# Side-chain replacements in a minibinder against a Streptomyces ACT domain-containing protein

The target is an ACT domain-containing protein from Streptomyces, and the sequence used here may represent one domain of it. Its binding site combines a helical face, an exposed strand edge and the neighbouring loops.

Target sequence: MLQLEVVAMPLAVARVASILAHRQFDLITMDVAAPVDGLRRITIEVDTADEIKLQQLVKFLNRAPEVVTVS

The binder has 76 residues, forming three helices, a short strand and a long loop.

Starting design: SDAEDAALVQETPYHLNRKEIRTIQAILAEVLAENGLGEDGDDDDEPIPEHVLHLFEKKFNRYVAKVIRRRAAEAQ

Backbone model:
């Protein structure tokens, strides 16, 4: 399970979604919280036990300018 | 309208299941193909061009707003 905090900007969630969809990660669920203090929490369940693929996903997510944290 | 959809998606919490996520994946694939990007194989470091991302965002917001509204109706 990955948790992201992104800046609550109009394009932020769409960019995260595009990264996930473009890289063909198999997602189980995606939960997007209401914006709080200029941030949105995104919680993602990914259907993989492959640690290398998960590290690649975290790498791609951290490249997005709107992403503040990935954990 | 597109503006109403964007505002709803920007302010509302939501949860997407696997089927809805696969629909979003299909939306991105369609946008990429329409802009000549979907056929490149192992290009895992290339970002999506900003104009293509904006096209995707519009369709993404429309779909997610539809999901939000449907679930609100189901709760009544």

All structures are predicted, and every statement about binding rests on a computed assessment of their interfaces, not on measurement. Each mutant is made from, and compared with, the best design so far. Residues belong to the binder unless identified as the target's.

## 1. Q to E at position 10, Y to F at position 14, D to A at position 40

Together, these replacements strengthen the modelled interaction and are carried forward. In the long loop, D40 has no stable partner, whereas A40 rests against target H22 and R23 and forms a backbone hydrogen bond to that histidine. F14 preserves the strand pairing and packing with target V32, while E10 loses a hydrogen bond to the backbone of target A8. The new loop contacts are a plausible source of the gain, although no replacement is tested alone.

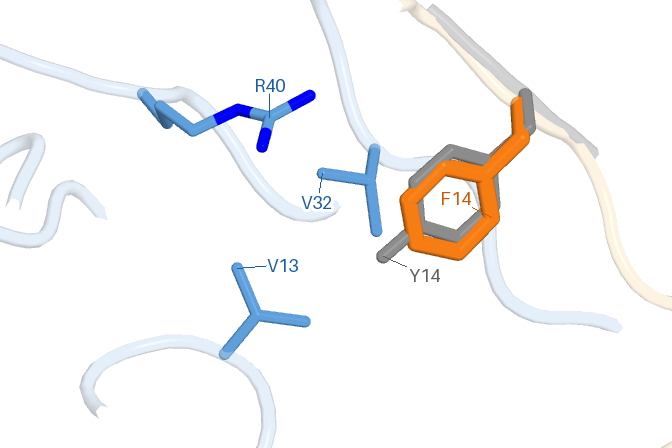
Y to F at position 14, with the old side chain gray, the new one orange and target V13, V32 and R40 blue. Each close-up shows one of several predicted models, with close polar atoms joined by dashes; the text counts only contacts that most of the models share.

## 2. L to M at position 32

This replacement is predicted to be neutral and is not kept. Both side chains only graze target H22 from the second helix, so exchanging one nonpolar group for another probably alters little.

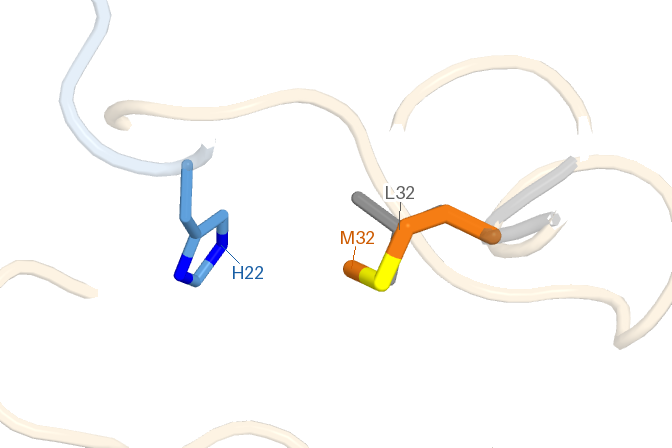
L to M at position 32, beside target H22.

## 3. H to F at position 15

The modelled interaction is essentially unchanged, and H15 stays. On the binder strand, histidine lies against target T29 and hydrogen bonds to target D31, whereas phenylalanine simply packs against the aspartate. That hydrogen bond therefore appears dispensable.

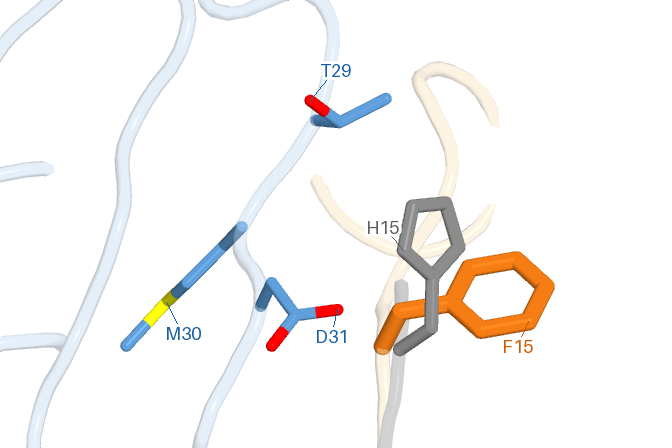
H to F at position 15, with target T29, M30 and D31.

## 4. L to Y at position 16, D to G at position 45, H to F at position 54

By the model, this mutant is far less likely to bind, and it is discarded. Y16 extends from target M30 to V32, while F14 loses its packing on that valine and R18 its backbone pairing with target I28, suggesting crowding along the strand. G45 gives up salt bridges to target K59 and R63, and F54 still touches target L11. Either the strand or the loop could account for the loss.

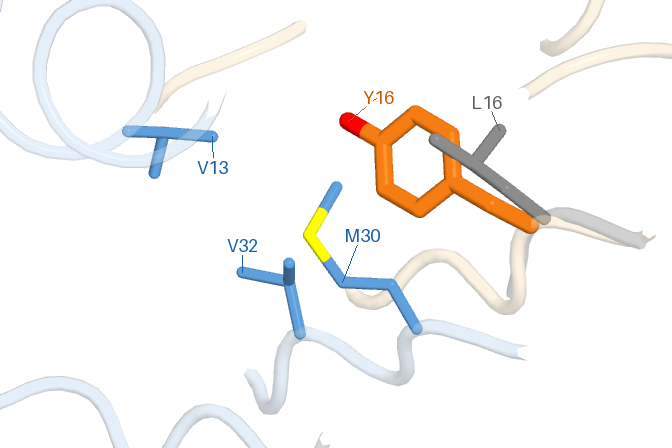
L to Y at position 16, with target V13, M30 and V32.

## 5. T to N at position 12, H to K at position 54

The pair is predicted to be neutral, and neither is retained. Position 12 bonds to target R40 through its backbone, which asparagine supplies equally well. K54 lies against target L11 as histidine does, presumably using the nonpolar part of its side chain.

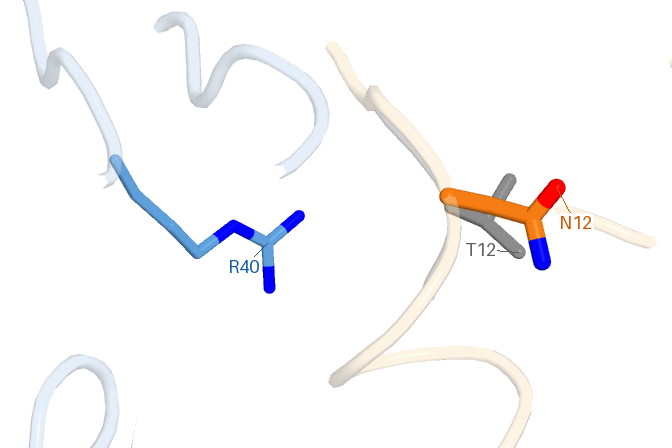
T to N at position 12, beside target R40.

## 6. F to M at position 14, Q to M at position 25, E to D at position 50

The modelled interaction gets weaker, so the mutant is set aside. M14 maintains the contacts with target V32. M25 gains packing against target L27 but cannot reproduce glutamine's hydrogen bond to the backbone of target F25, and the shorter D50 loses the salt bridge to target R15. This mutant alone cannot separate the three effects.

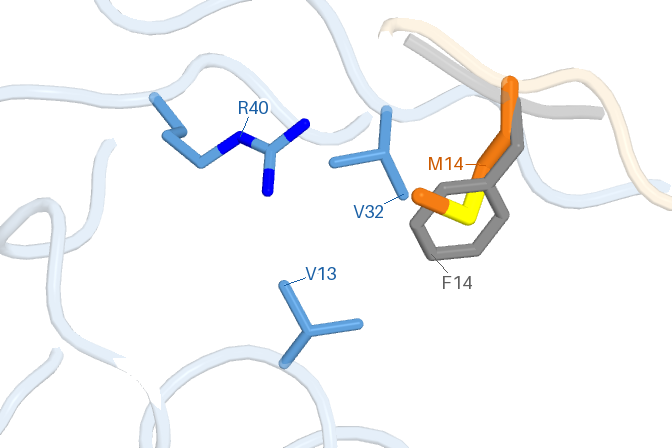
F to M at position 14, with target V13, V32 and R40.

## 7. I to F at position 21

Phenylalanine is predicted to be beneficial and joins the best design so far. From the second helix, isoleucine touches target L27 and T29, whereas the ring reaches target L20, A21 and L27. It probably fills the nonpolar space between the target's helix and strand more completely. The gain comes even though H15 loses its hydrogen bond to target D31.

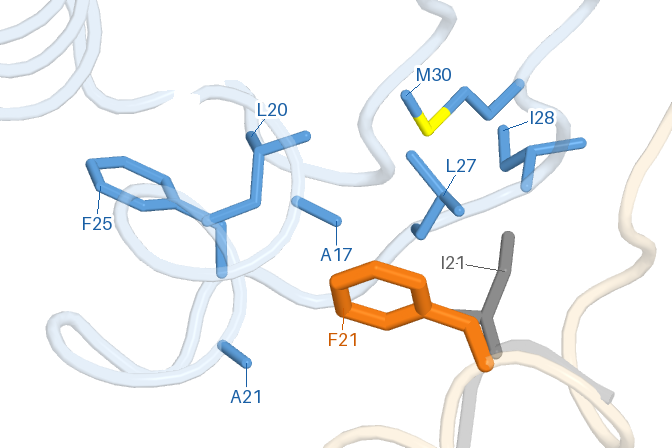
I to F at position 21, among target residues including L20, A21, L27 and M30.

## 8. F to E at position 14, D to H at position 45

These replacements make the modelled interaction much weaker and are dropped. E14 retains its contacts with target V32 and even adds a salt bridge to target R40, but a charge beside valine may be costly to desolvate. H45 loses the salt bridges to target K59 and R63 and the backbone bond to the latter, and only brushes target F60. Both changes may contribute.

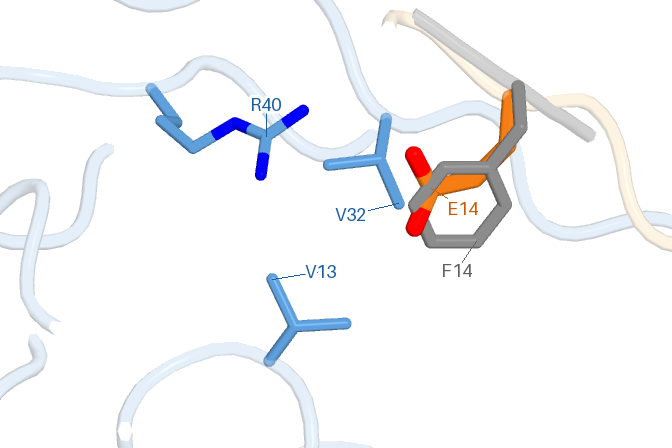
F to E at position 14, with target V13, V32 and R40.

## 9. D to E at position 5, F to I at position 21, H to K at position 54

This combination is predicted to be deleterious and is not adopted. Position 5 has no lasting target contact in either form, and K54, tolerated in mutant 5, still meets target L11. The likeliest cause is the return to I21, which surrenders the packing against target L20 and A21.

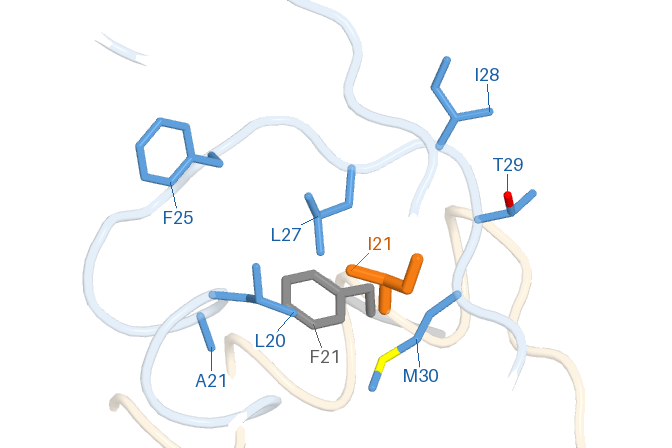
F to I at position 21, among target residues including L20, A21, L27 and T29.

## 10. L to Q at position 32, I to N at position 48, E to Y at position 50

Binding becomes far less likely by the model, and none of the three is kept. Q32 gains a hydrogen bond to target H22, but N48 loses isoleucine's packing on the same residue. Y50 exchanges the salt bridge to target R15 for a glancing contact with target L11. Hydrogen bonds from R18, Q25 and D44 also disappear, so the disturbance seems to spread across the interface.

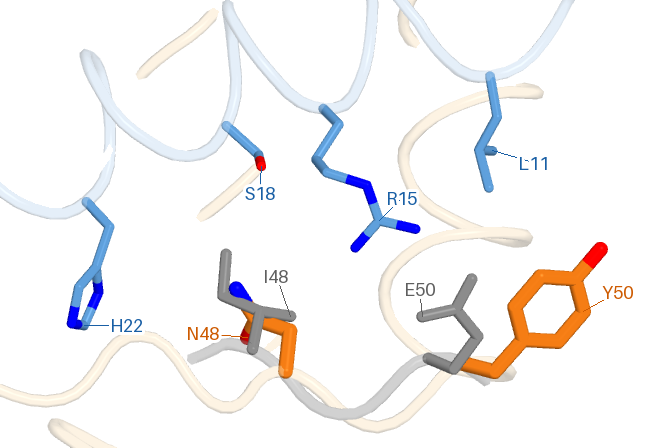
E to Y at position 50 and I to N at position 48, with target L11, R15, S18 and H22.

## 11. L to W at position 16

Tryptophan is predicted to be strongly deleterious, so L16 remains. The larger side chain keeps leucine's contacts with target M30 and also reaches target A17 and L27. However, R18 loses its backbone pairing with target I28, and Q25 its bond to the backbone of target F25. As with tyrosine, the added bulk may displace the adjoining helix.

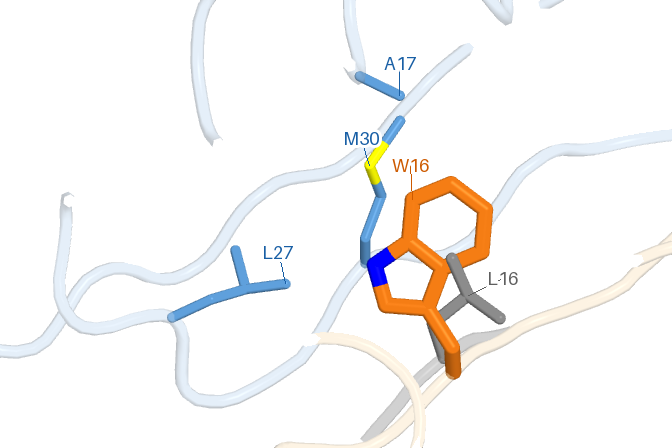
L to W at position 16, with target A17, L27 and M30.

## 12. E to D at position 10, L to H at position 53

The modelled interaction weakens sharply, and the pair is rejected. D10 keeps the backbone bond to target R40 but no longer reaches target P10. In the third helix, H53 touches target A14 and R15 where leucine covers target L11 and R15, and L28 loses contact with target S18. A polar ring may suit this largely nonpolar patch poorly, though its effect is not isolated.

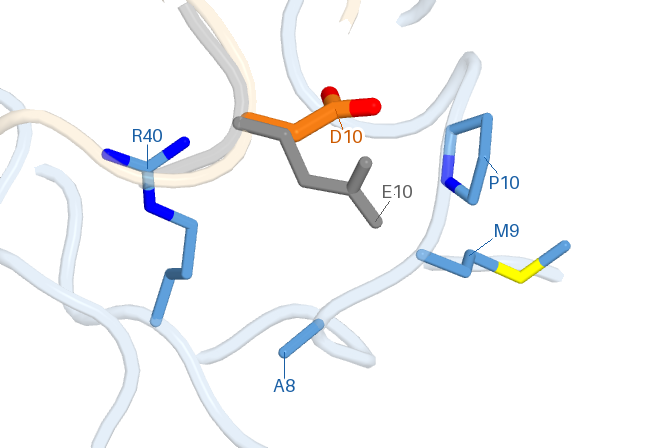
E to D at position 10, with target A8, M9, P10 and R40.

## 13. E to Q at position 10, E to L at position 39

By the model, this mutant is more likely to bind, and it becomes the best design so far. Q10, the starting residue, recovers its hydrogen bond to the backbone of target A8 and packs against target M9 instead of P10. L39 trades a hydrogen bond to target Q24 for packing against target H22 and Q24, which may help seat the loop. Either replacement, or both, could supply the gain.

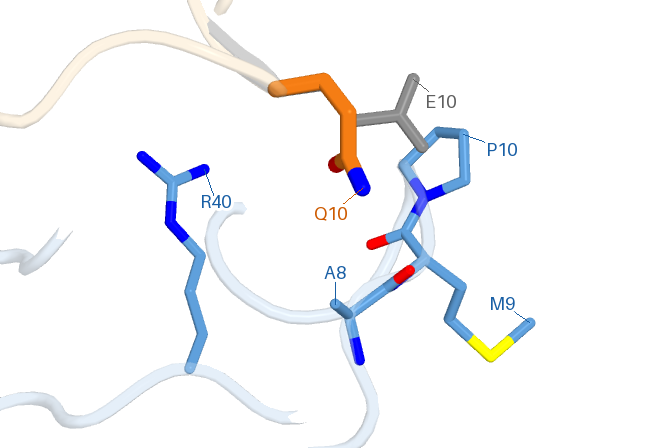
E to Q at position 10, with target A8, M9, P10 and R40.

## 14. E to V at position 57

Valine leaves the modelled interaction much as it is and is not retained. Both side chains rest on target L11 and A14, suggesting that glutamate's methylene groups already provide the nonpolar surface needed.

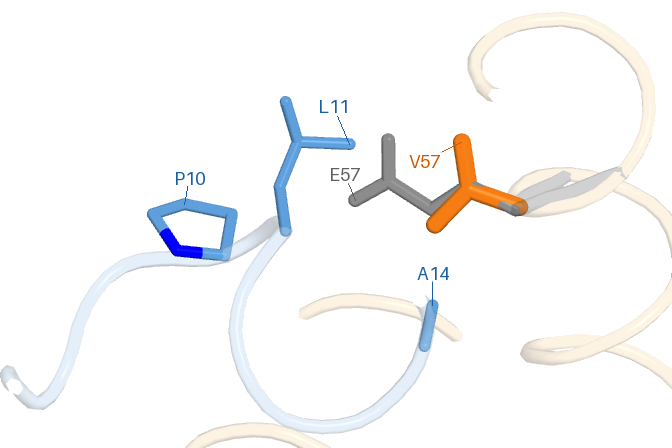
E to V at position 57, with target P10, L11 and A14.

## 15. E to K at position 50

The charge reversal is predicted to be neutral, and E50 stays. Lysine loses the salt bridge to target R15 and finds no regular partner. That bridge apparently contributes little, which points toward the other replacements in mutants 6 and 10.

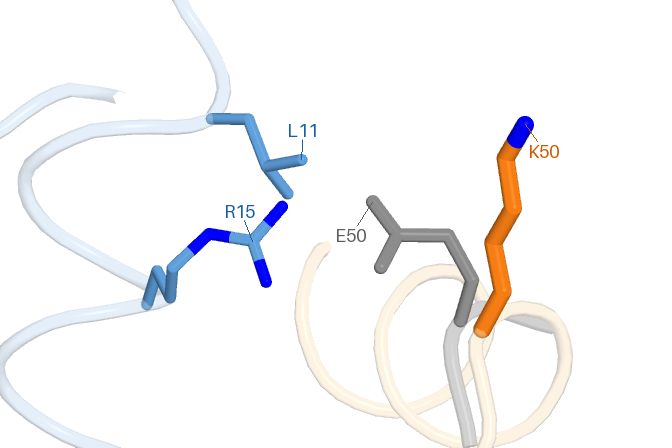
E to K at position 50, with target L11 and R15.

## 16. F to L at position 14, A to L at position 40, D to Y at position 44

A weaker modelled interaction rules out this combination. L14 preserves the contacts with target V32, and Y44 keeps its backbone bond to target R23 while adding packing on target H22. L40, however, loses all of alanine's contacts with target H22, R23 and Q24. Leucine may be too large there, although the other replacements could share responsibility.

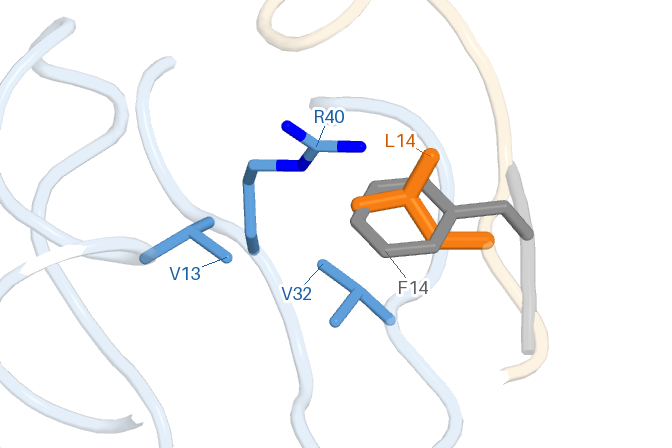
F to L at position 14, with target V13, V32 and R40.

## 17. D to Q at position 45, F to L at position 60

This mutant is about as likely to bind, by the model, and is not carried forward. Q45 loses the salt bridge to target R63, but hydrogen bonds to target R23, K59 and R63 and lies against target F60. The smaller L60 of the binder keeps target V13 and A14 while releasing target A17. The changes may each be minor, or they may offset one another.

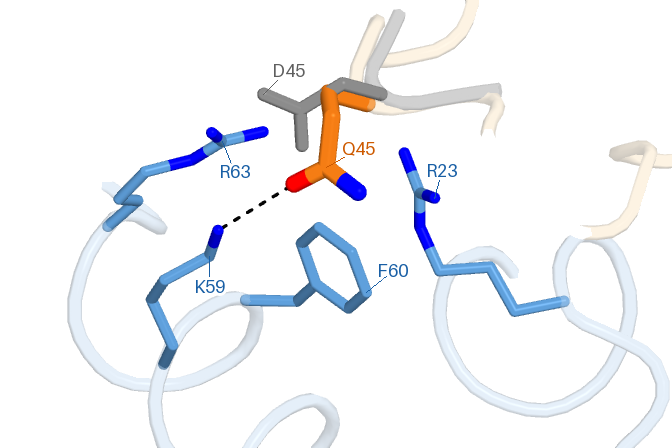
D to Q at position 45, with target R23, K59, F60 and R63.

## 18. R to H at position 18, F to W at position 60

The predicted effect is neutral, leaving the best design so far unchanged. H18 exchanges salt bridges to target D26 and D47 for hydrogen bonds with the backbone of target L27 and I28, which may compensate. W60 covers target V13, A14 and A17 as phenylalanine does, so this surface seems to have room for a larger ring.

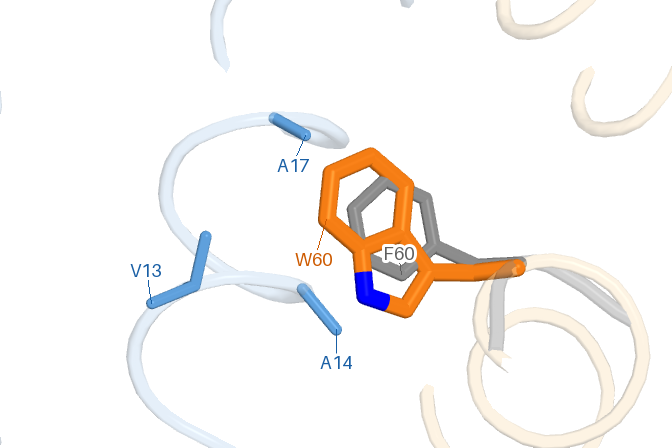
F to W at position 60, with target V13, A14 and A17.

## The resulting design and the target's preferences

The best design overall is mutant 13, whose interface is confidently predicted and whose modelled interaction is far stronger than that of the starting design. It carries Y to F at position 14, I to F at position 21, E to L at position 39 and D to A at position 40.

Final design: SDAEDAALVQETPFHLNRKEFRTIQAILAEVLAENGLGLAGDDDDEPIPEHVLHLFEKKFNRYVAKVIRRRAAEAQ

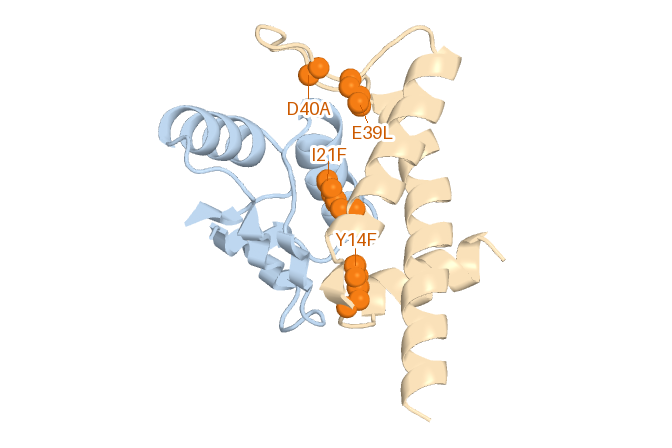
The final complex, with the target pale blue, the binder pale orange and side chains that differ from the start as orange spheres.

The predictions favor a binder that pairs its strand, through positions 14 and 16, with target V32 and M30. Leucine suits position 16. Phenylalanine is the best supported choice at position 14, although its alternatives appear only alongside other replacements. The clearest single gain is phenylalanine at position 21, against target L20, A21 and L27.

Around this core, the favored design holds target R40 through the backbone of positions 9, 10 and 12, and offers glutamines at positions 10 and 25 to the target backbone. Nonpolar L28, L53, F56 and F60 cover the target helix. In the loop, L39, a small A40 and I48 gather around target H22, while aspartate or glutamine at position 45 engages target R63. Evidence for these loop preferences comes from combined replacements and is less certain.

The replacements tried at positions 12, 15, 18, 57 and 60 appear to be tolerated, and several salt bridges can be lost with little predicted cost. The predictions argue most clearly against a bulky aromatic at position 16. More tentatively, they disfavor a charge at position 14, a large side chain at position 40, glycine or histidine at position 45, and polar residues at positions 48 and 53.